Mutating a nanobody against a LytTr DNA-binding domain-containing protein

The target is a LytTr DNA-binding domain-containing protein from Bacillaceae.

Target sequence: MPVPYEEVMFLEAHNRKTWVQSERGTGTHKFTLSEVEFHLPEEMFLRCHRSYIINVNYIVEIQPDSHSTFLLVMKDGTKIPVSQTYASQFRRILSF

Starting nanobody, numbered sequentially along the chain: EVQLVESGGGLVQPGGSLRLSCAASGVTPRFAFMGWFRQAPGKGREFVATHLRLIRGSRTNYADSVKGRFTISRDNAGNSVYLQMNSLRAEDTAVYYCLFFTFDPANPSGFDFYWGQGTQVTVSS

Co-folded model of the target and the binder:
């Protein structure tokens, strides 16, 4: 089912599948997160964890988690970790 | 040390309006994420309105329960955030907190959260 990029909230890798969470529901993608990442608009999507790519337009909250991670709360309430490996890349898309 | 101070709370009748302010004091980096959160007695803290600064532009988000009634804004200097609350309801009664998030300028992987002390909003006849 084709879903416009603007409606995709995040992608998740689990059970050997790439899950796509959107405003229209849950779907799957045949490519891995690493493969999909190259095709997504860089200004809209960010790899924030080995298992997650998020759409920055659907972040509603940033919460503390530990000294080395923080959580993104997405519009649907899902909490997605930003691991230390990806934190500096996440910093680069923010305006200070 | 950075401190956030909320102001503008008070007692108001249903249907009324209040404007909350949150100001950072001290020498602080500019903040990438700012938000308003609230906590009613006996409940957990919930998000109300958020403002996220991205290189390609800013985004605002609202809890469904306040959408169309509340407006978040910030000043151009970036160290104050506001919440305009219109058409207030009894369910909006809570302590309102601001939250600021930024990365540590000295440590590229470091980040900090700053919470205000809260301001009481009471909507009652």
């Amino acid at each position: 089912m084709p879903v416009p990029y603007e409606e995709v909230m995040f992608l998740e890798a689990h059970n050997r599948k790439t899950w796509v969470q959107s405003e229209r529901g849950t779907g799957t993608h045949k490519f891995t997160l690493s493969e999909v990442e190259f095709h997504l608009p860089e200004e809209m999507f960010l790899r924030c964890h080995r298992s997650y790519i998020i759409n920055v337009n659907y972040i509603v909250e940033i919460q503390p988690d530990s000294h080395s991670t923080f959580l993104l709360v997405m519009k649907d309430g899902t909490k997605i970790p930003v691991s230390q490996t990806y934190a500096s890349q996440f910093r680069r898309i923010l305006s200070f | 040390e950075v401190q956030l101070v909320e102001s503008g709370g008070g007692l108001v009748q249903p249907g009324g309006s209040l404007r909350l302010s949150c100001a950072a004091s001290g020498v602080t980096p500019r903040f990438a994420f700012m938000g308003w959160f609230r906590q009613a007695p006996g409940k957990g803290r919930e998000f109300v309105a958020t403002h996220l600064r991205l290189i390609r532009g800013s985004r605002t988000n609202y809890a469904d329960s306040v959408k169309g009634r509340f407006t978040i804004s910030r000043d151009n200097a970036g160290n104050s955030v506001y919440l305009q609350m219109n058409s207030l309801r009894a369910e909006d009664t809570a302590v309102y907190y601001c939250l600021f998030f930024t990365f540590d300028p000295a440590n590229p992987s470091g980040f900090d959260f700053y919470w205000g002390q809260g301001t009481q909003v009471t909507v009652s006849s």

All structures and binding effects described here are computed predictions, not measurements.

Round 1. In the binder's CDR2, I55 rests against target I93, and their backbones share a hydrogen bond. What does I55K mean for binding? Prediction: Enhanced binding, making this variant the parent sequence. Lysine keeps the backbone pairing, hydrogen-bonds to the backbone of target R92, and lies along target R92, L94 and S95. Its long, amine-tipped chain probably helps by combining packing with hydrogen bonding.

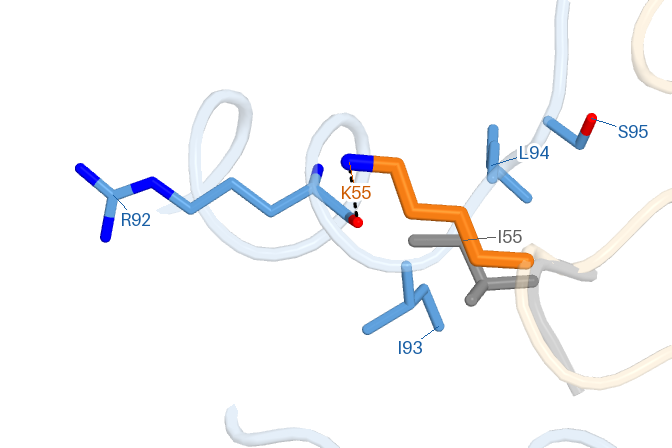
I55K beside target R92, I93, L94 and S95, with the old side chain gray, the new one orange and target residues blue. The close-ups each come from a single predicted structure, whose polar contacts are dashed; the description keeps to bonds found in a majority of the models.

Round 2. Binder R59, in CDR2, touches and hydrogen-bonds to target N57. Does R59Y leave the target held more firmly than the parent sequence does? Prediction: No, much less firmly, so arginine stays. The variant cannot be placed reliably on the target, leaving its contacts unknown. A rigid ring may be a poor substitute for arginine's flexible, polar reach.

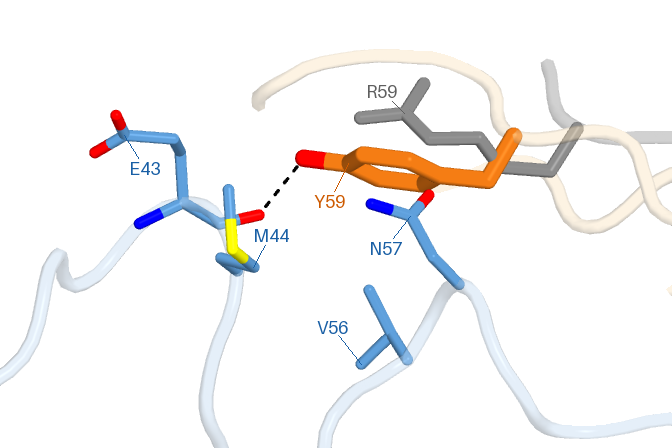
R59Y with target E43, M44, V56 and N57.

Round 3. Binder F33, in CDR1, lies against target V60, E61 and I62, while binder T50, in CDR2, meets target V60. Would F33R with T50V make binding worse or better? Prediction: Far worse, and neither is kept. No dependable binding arrangement emerges. Placing a charge near the target's nonpolar V60 and I62 could be costly, as could removing threonine's hydroxyl, but this round cannot separate the two.

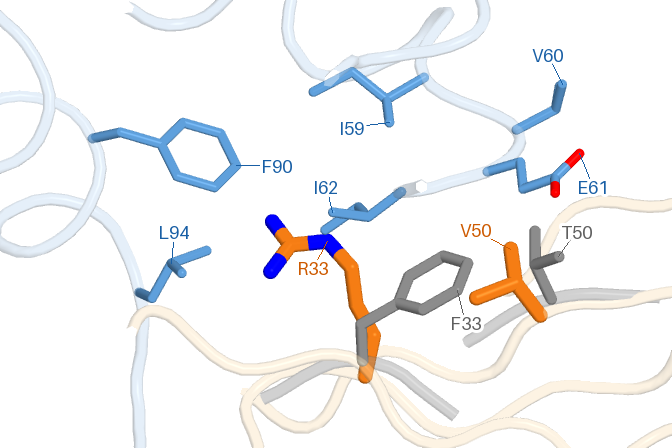
F33R and T50V laid onto the earlier design's pose, with target I59 to I62, F90 and L94.

Round 4. In CDR3, binder F113 contacts target I62, Q63, P64 and F70. Does F113N improve recognition of the target? Prediction: Yes, recognition improves, and the mutation joins the parent sequence. Asparagine touches only target P64. Elsewhere, binder L54 and K55 gain contacts with target L94 and I93, respectively, and binder N61 bonds to the backbone of target N57, while CDR3 loses hydrogen bonds to target R91. Removing the bulky ring may let the binder settle more favorably.

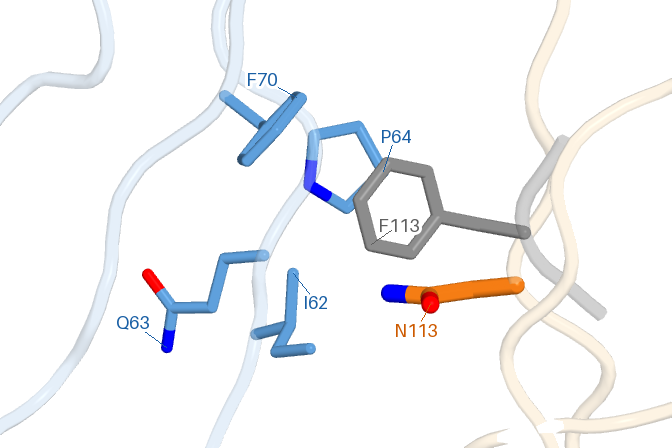
F113N with target I62, Q63, P64 and F70.

Round 5. Binder L54, in CDR2, nestles among target V56, I93 and L94. How does L54G alter recognition? Prediction: Recognition worsens sharply, so leucine is retained. The modelled complex is too uncertain to assign contacts. Glycine probably leaves this hydrophobic patch uncovered and may also loosen the loop.

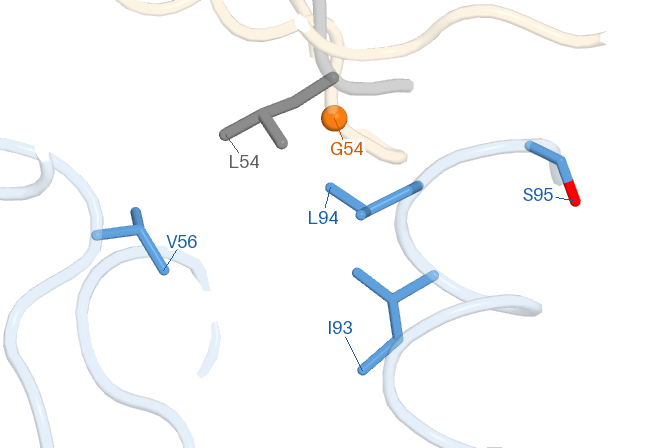
L54G with target V56, I93, L94 and S95.

Round 6. Binder R56, in CDR2, leans on target E43, and binder F103, in CDR3, contacts target F70, F90, R91, L94 and F96. What happens to binding if R56S and F103L are introduced together? Prediction: Binding increases, and both enter the parent sequence. Serine only grazes target E43, while leucine keeps all the ring's partners except target F90. A smaller hydrophobic residue may fit more comfortably, but the contacts do not explain the gain, and neither mutation can be credited alone.

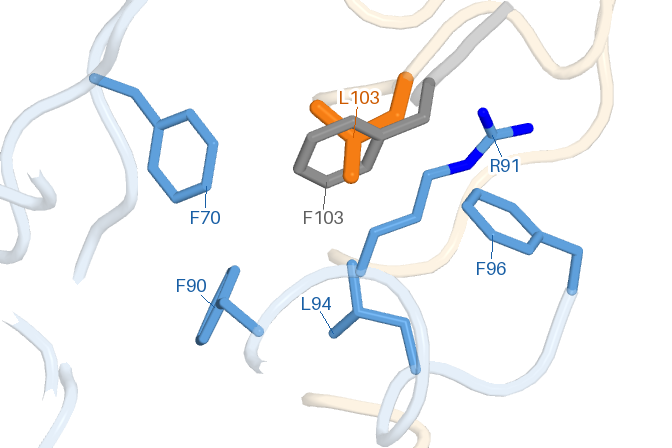
F103L with target F70, F90, R91, L94 and F96.

Round 7. Within CDR3, binder L103 touches target F70, R91, L94 and F96, and binder N113 touches target P64. What is the binding consequence of combining L103W and N113M? Prediction: Greatly reduced binding, and the pair is dropped. Tryptophan retains only target R91 and F96, while methionine reaches target Q63 and P64. Both side chains are larger, so crowding at either position is a plausible cause.

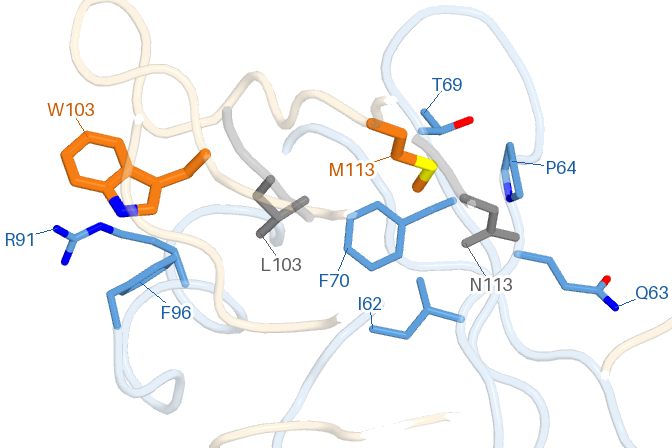
L103W and N113M with target I62 to P64, T69, F70, R91 and F96.

Round 8. Binder K55, in CDR2, bonds to the backbones of target R92 and I93 and lies along target R92, L94 and S95. Is the target bound more firmly with K55D? Prediction: No, less firmly, so lysine remains. Aspartate touches target I93 and preserves that backbone pairing but loses the other contacts. It is probably too short to replace them, and its carboxylate cannot donate a hydrogen bond to a backbone carbonyl.

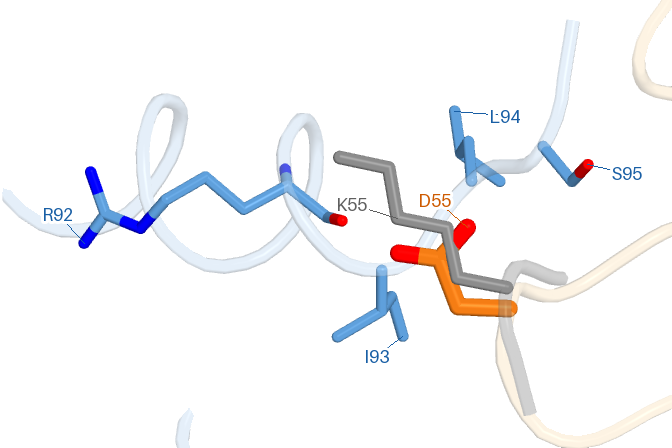
K55D with target R92, I93, L94 and S95.

Round 9. The ring of binder F33, in CDR1, sits on the target strand at V60, E61 and I62. Would F33Y make this a worse binder or a better one? Prediction: Worse, and the parent sequence stands. Tyrosine keeps those contacts and adds a hydrogen bond to the backbone of target V60, while binder L103 gains target F90. These additions do not explain the decline, though burying a hydroxyl may cost more than its bond repays.

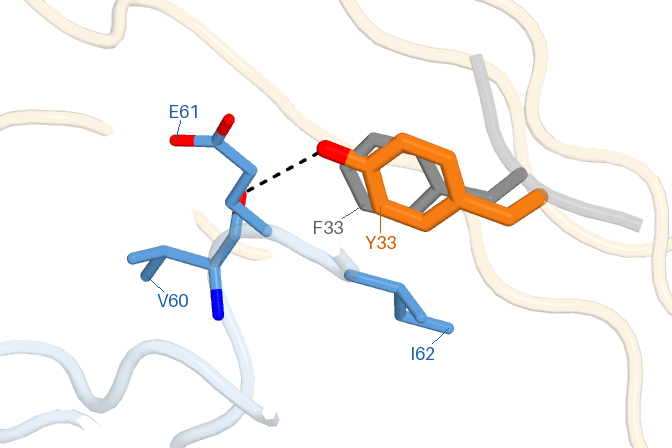
F33Y with target V60, E61 and I62.

Round 10. The backbone of binder P105, in CDR3, hydrogen-bonds to target R91. Does P105H confer better recognition? Prediction: No, recognition is about the same, and proline stays. Histidine makes only glancing contact with target R91, which suggests that the original bond contributes little.

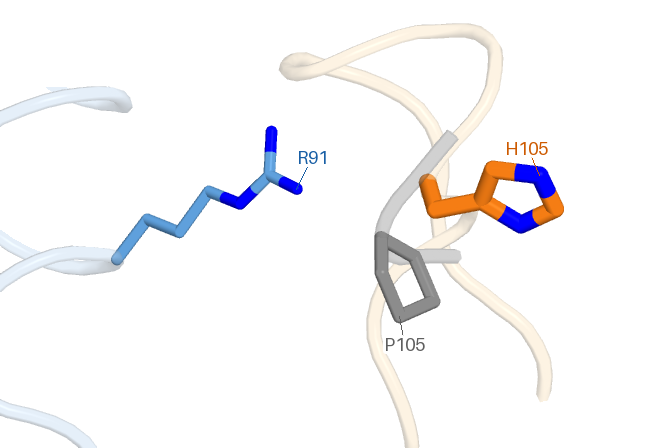
P105H with target R91.

Round 11. Binder N113, in CDR3, rests against target P64. How does N113D change recognition of the target? Prediction: Recognition worsens, so asparagine is kept. Aspartate still touches target P64, and binder S56 gains contact with target E43. Since the shape hardly changes, the likely cause is the new negative charge or the loss of the amide's ability to donate hydrogen bonds.

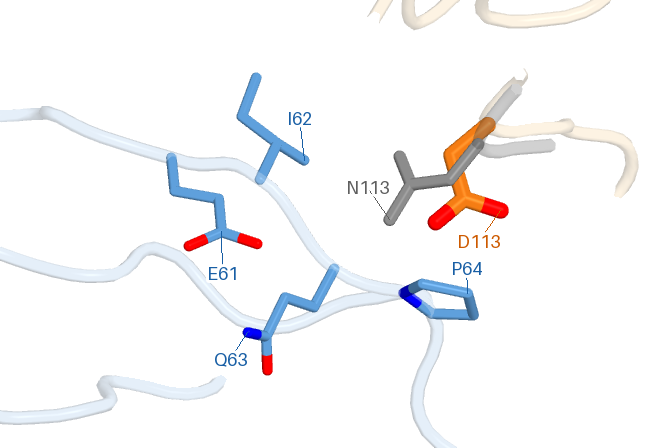
N113D with target E61, I62, Q63 and P64.

Round 12. Binder F33, in CDR1, still spans target V60, E61 and I62. What happens to binding with F33L? Prediction: Binding increases, and this becomes the parent sequence. Leucine keeps target E61 and I62. Binder N113 trades its contact with target P64 for a hydrogen bond to the backbone of target I62, and binder F111 reaches target R91. Meanwhile, binder N61 loses its bond to target I59, and binder L103 leaves target F70. A compact nonpolar residue may allow better seating along the strand.

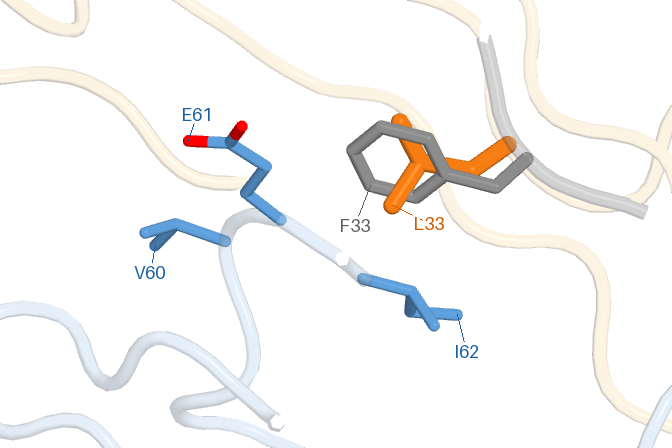
F33L with target V60, E61 and I62.

Round 13. Binder R59, in CDR2, touches target N57 and hydrogen-bonds to both it and the backbone of target E43. Binder F101, in CDR3, meets target I62. What do R59K and F101N together do to binding? Prediction: Reduced binding, so neither is adopted. Lysine holds target N57 but misses E43, and asparagine still touches target I62. Binder L99 loses target E61, although new contacts appear, including a bond from binder S109 to target Q84. Either lysine's shorter reach or a polar group against isoleucine could be responsible.

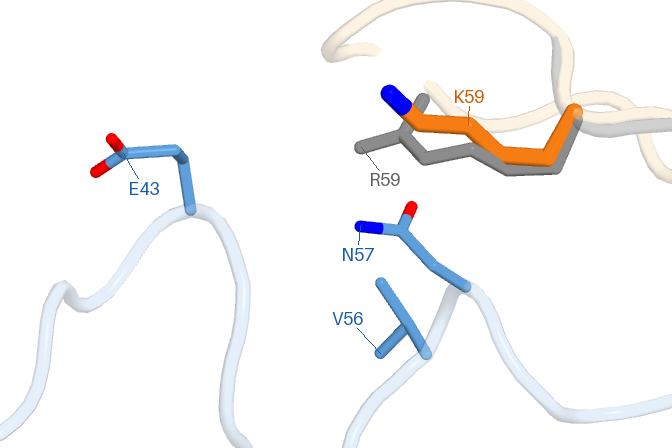
R59K with target E43, V56 and N57.

Round 14. Binder T50, in CDR2, sits against target V60 and hydrogen-bonds to its backbone. Does T50Q give a firmer hold on the target? Prediction: No, a far weaker one, and threonine stays. Glutamine bonds to the backbone of target I59 instead, and binder N61 and F111 lose target V60 and R91, respectively. The framework gains bonds to target K75, but binder D64 approaches the likewise negative target E23. The longer side chain seems to push the interface out of alignment.

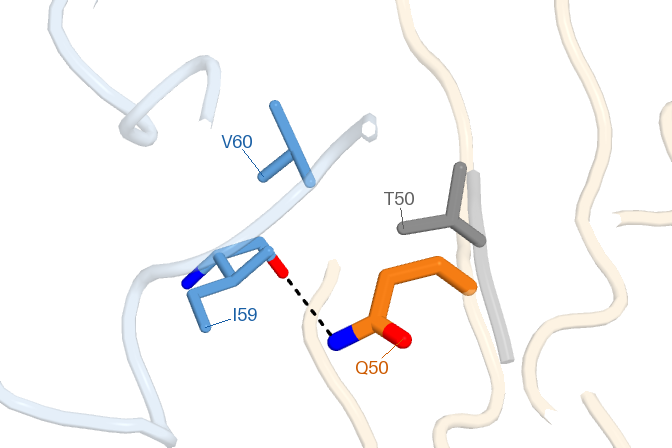
T50Q with target I59 and V60.

Round 15. Binder R59, in CDR2, bridges target N57 and the backbone of target E43. Would binding be worse or better with R59N? Prediction: Worse, leaving the parent sequence unchanged. Asparagine touches target N57 and bonds to its backbone, but the link to target E43 disappears. Binder K55 gains packing against target I93, while binder A32 and R53 lose target F96 and S95, respectively. Arginine's length and multiple donors appear to matter here.

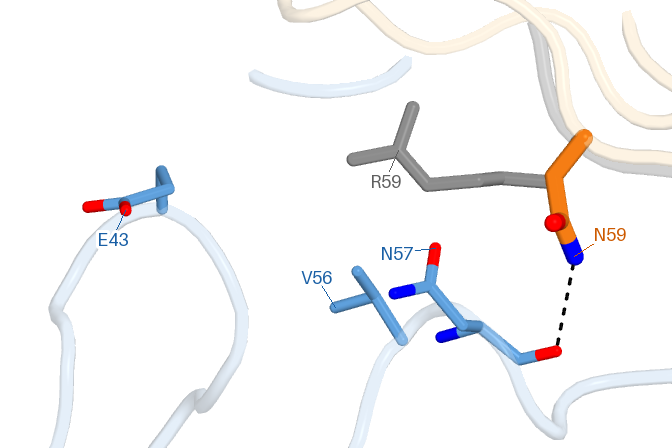
R59N with target E43, V56 and N57.

Round 16. Binder A32, in CDR1, touches target L94 and F96. Does A32F improve recognition? Prediction: No, recognition worsens, and alanine is retained. Phenylalanine keeps both partners and adds target I62, so the contacts alone do not account for the loss. The ring may crowd a space better suited to a methyl group.

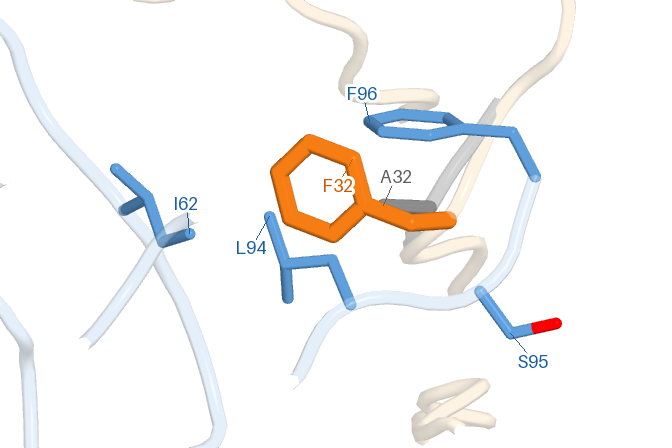
A32F with target I62, L94, S95 and F96.

The best design is the one from round 12, carrying F33L, I55K, R56S, F103L and F113N. It is predicted to bind far better than the starting nanobody, and its interface is modelled with confidence.

Final sequence: EVQLVESGGGLVQPGGSLRLSCAASGVTPRFALMGWFRQAPGKGREFVATHLRLKSGSRTNYADSVKGRFTISRDNAGNSVYLQMNSLRAEDTAVYYCLFFTLDPANPSGFDNYWGQGTQVTVSS

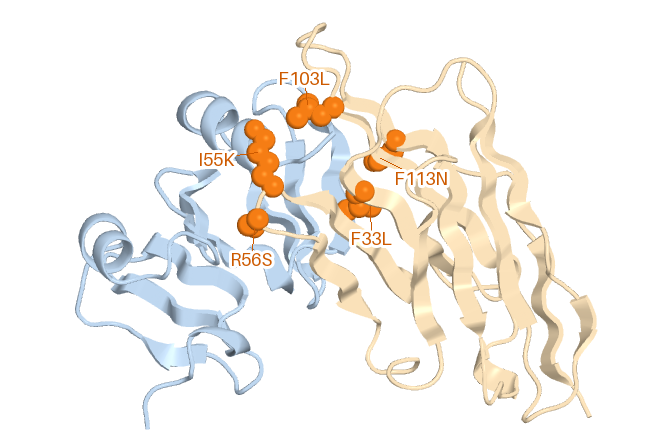
The whole final complex, with the target pale blue, the binder pale orange and side chains that differ from the start as orange spheres.

What does this target want from a binder? The predictions favor modestly sized nonpolar side chains against its hydrophobic surface: binder A32 on target L94 and F96, binder L33 on target E61 and I62, and binder L54 on target V56, I93 and L94. Binder L103 also meets target F96, though its apparent benefit cannot be separated from that of R56S.

They also favor hydrogen-bond donors of the right length to reach the target's backbone. In the binder, that means a short hydroxyl side chain at 50 for target V60, lysine at 55 for target R92, arginine at 59 for target E43 (and the side chain of N57), and a neutral amide at 113 for target I62.

The predictions argue against aspartate at binder positions 55 and 113, glycine at 54, glutamine at 50, aromatic rings at 32 and 33, and tyrosine or asparagine at 59. Extra contacts alone are a poor guide, since several predicted gains come with smaller side chains that touch less of the target.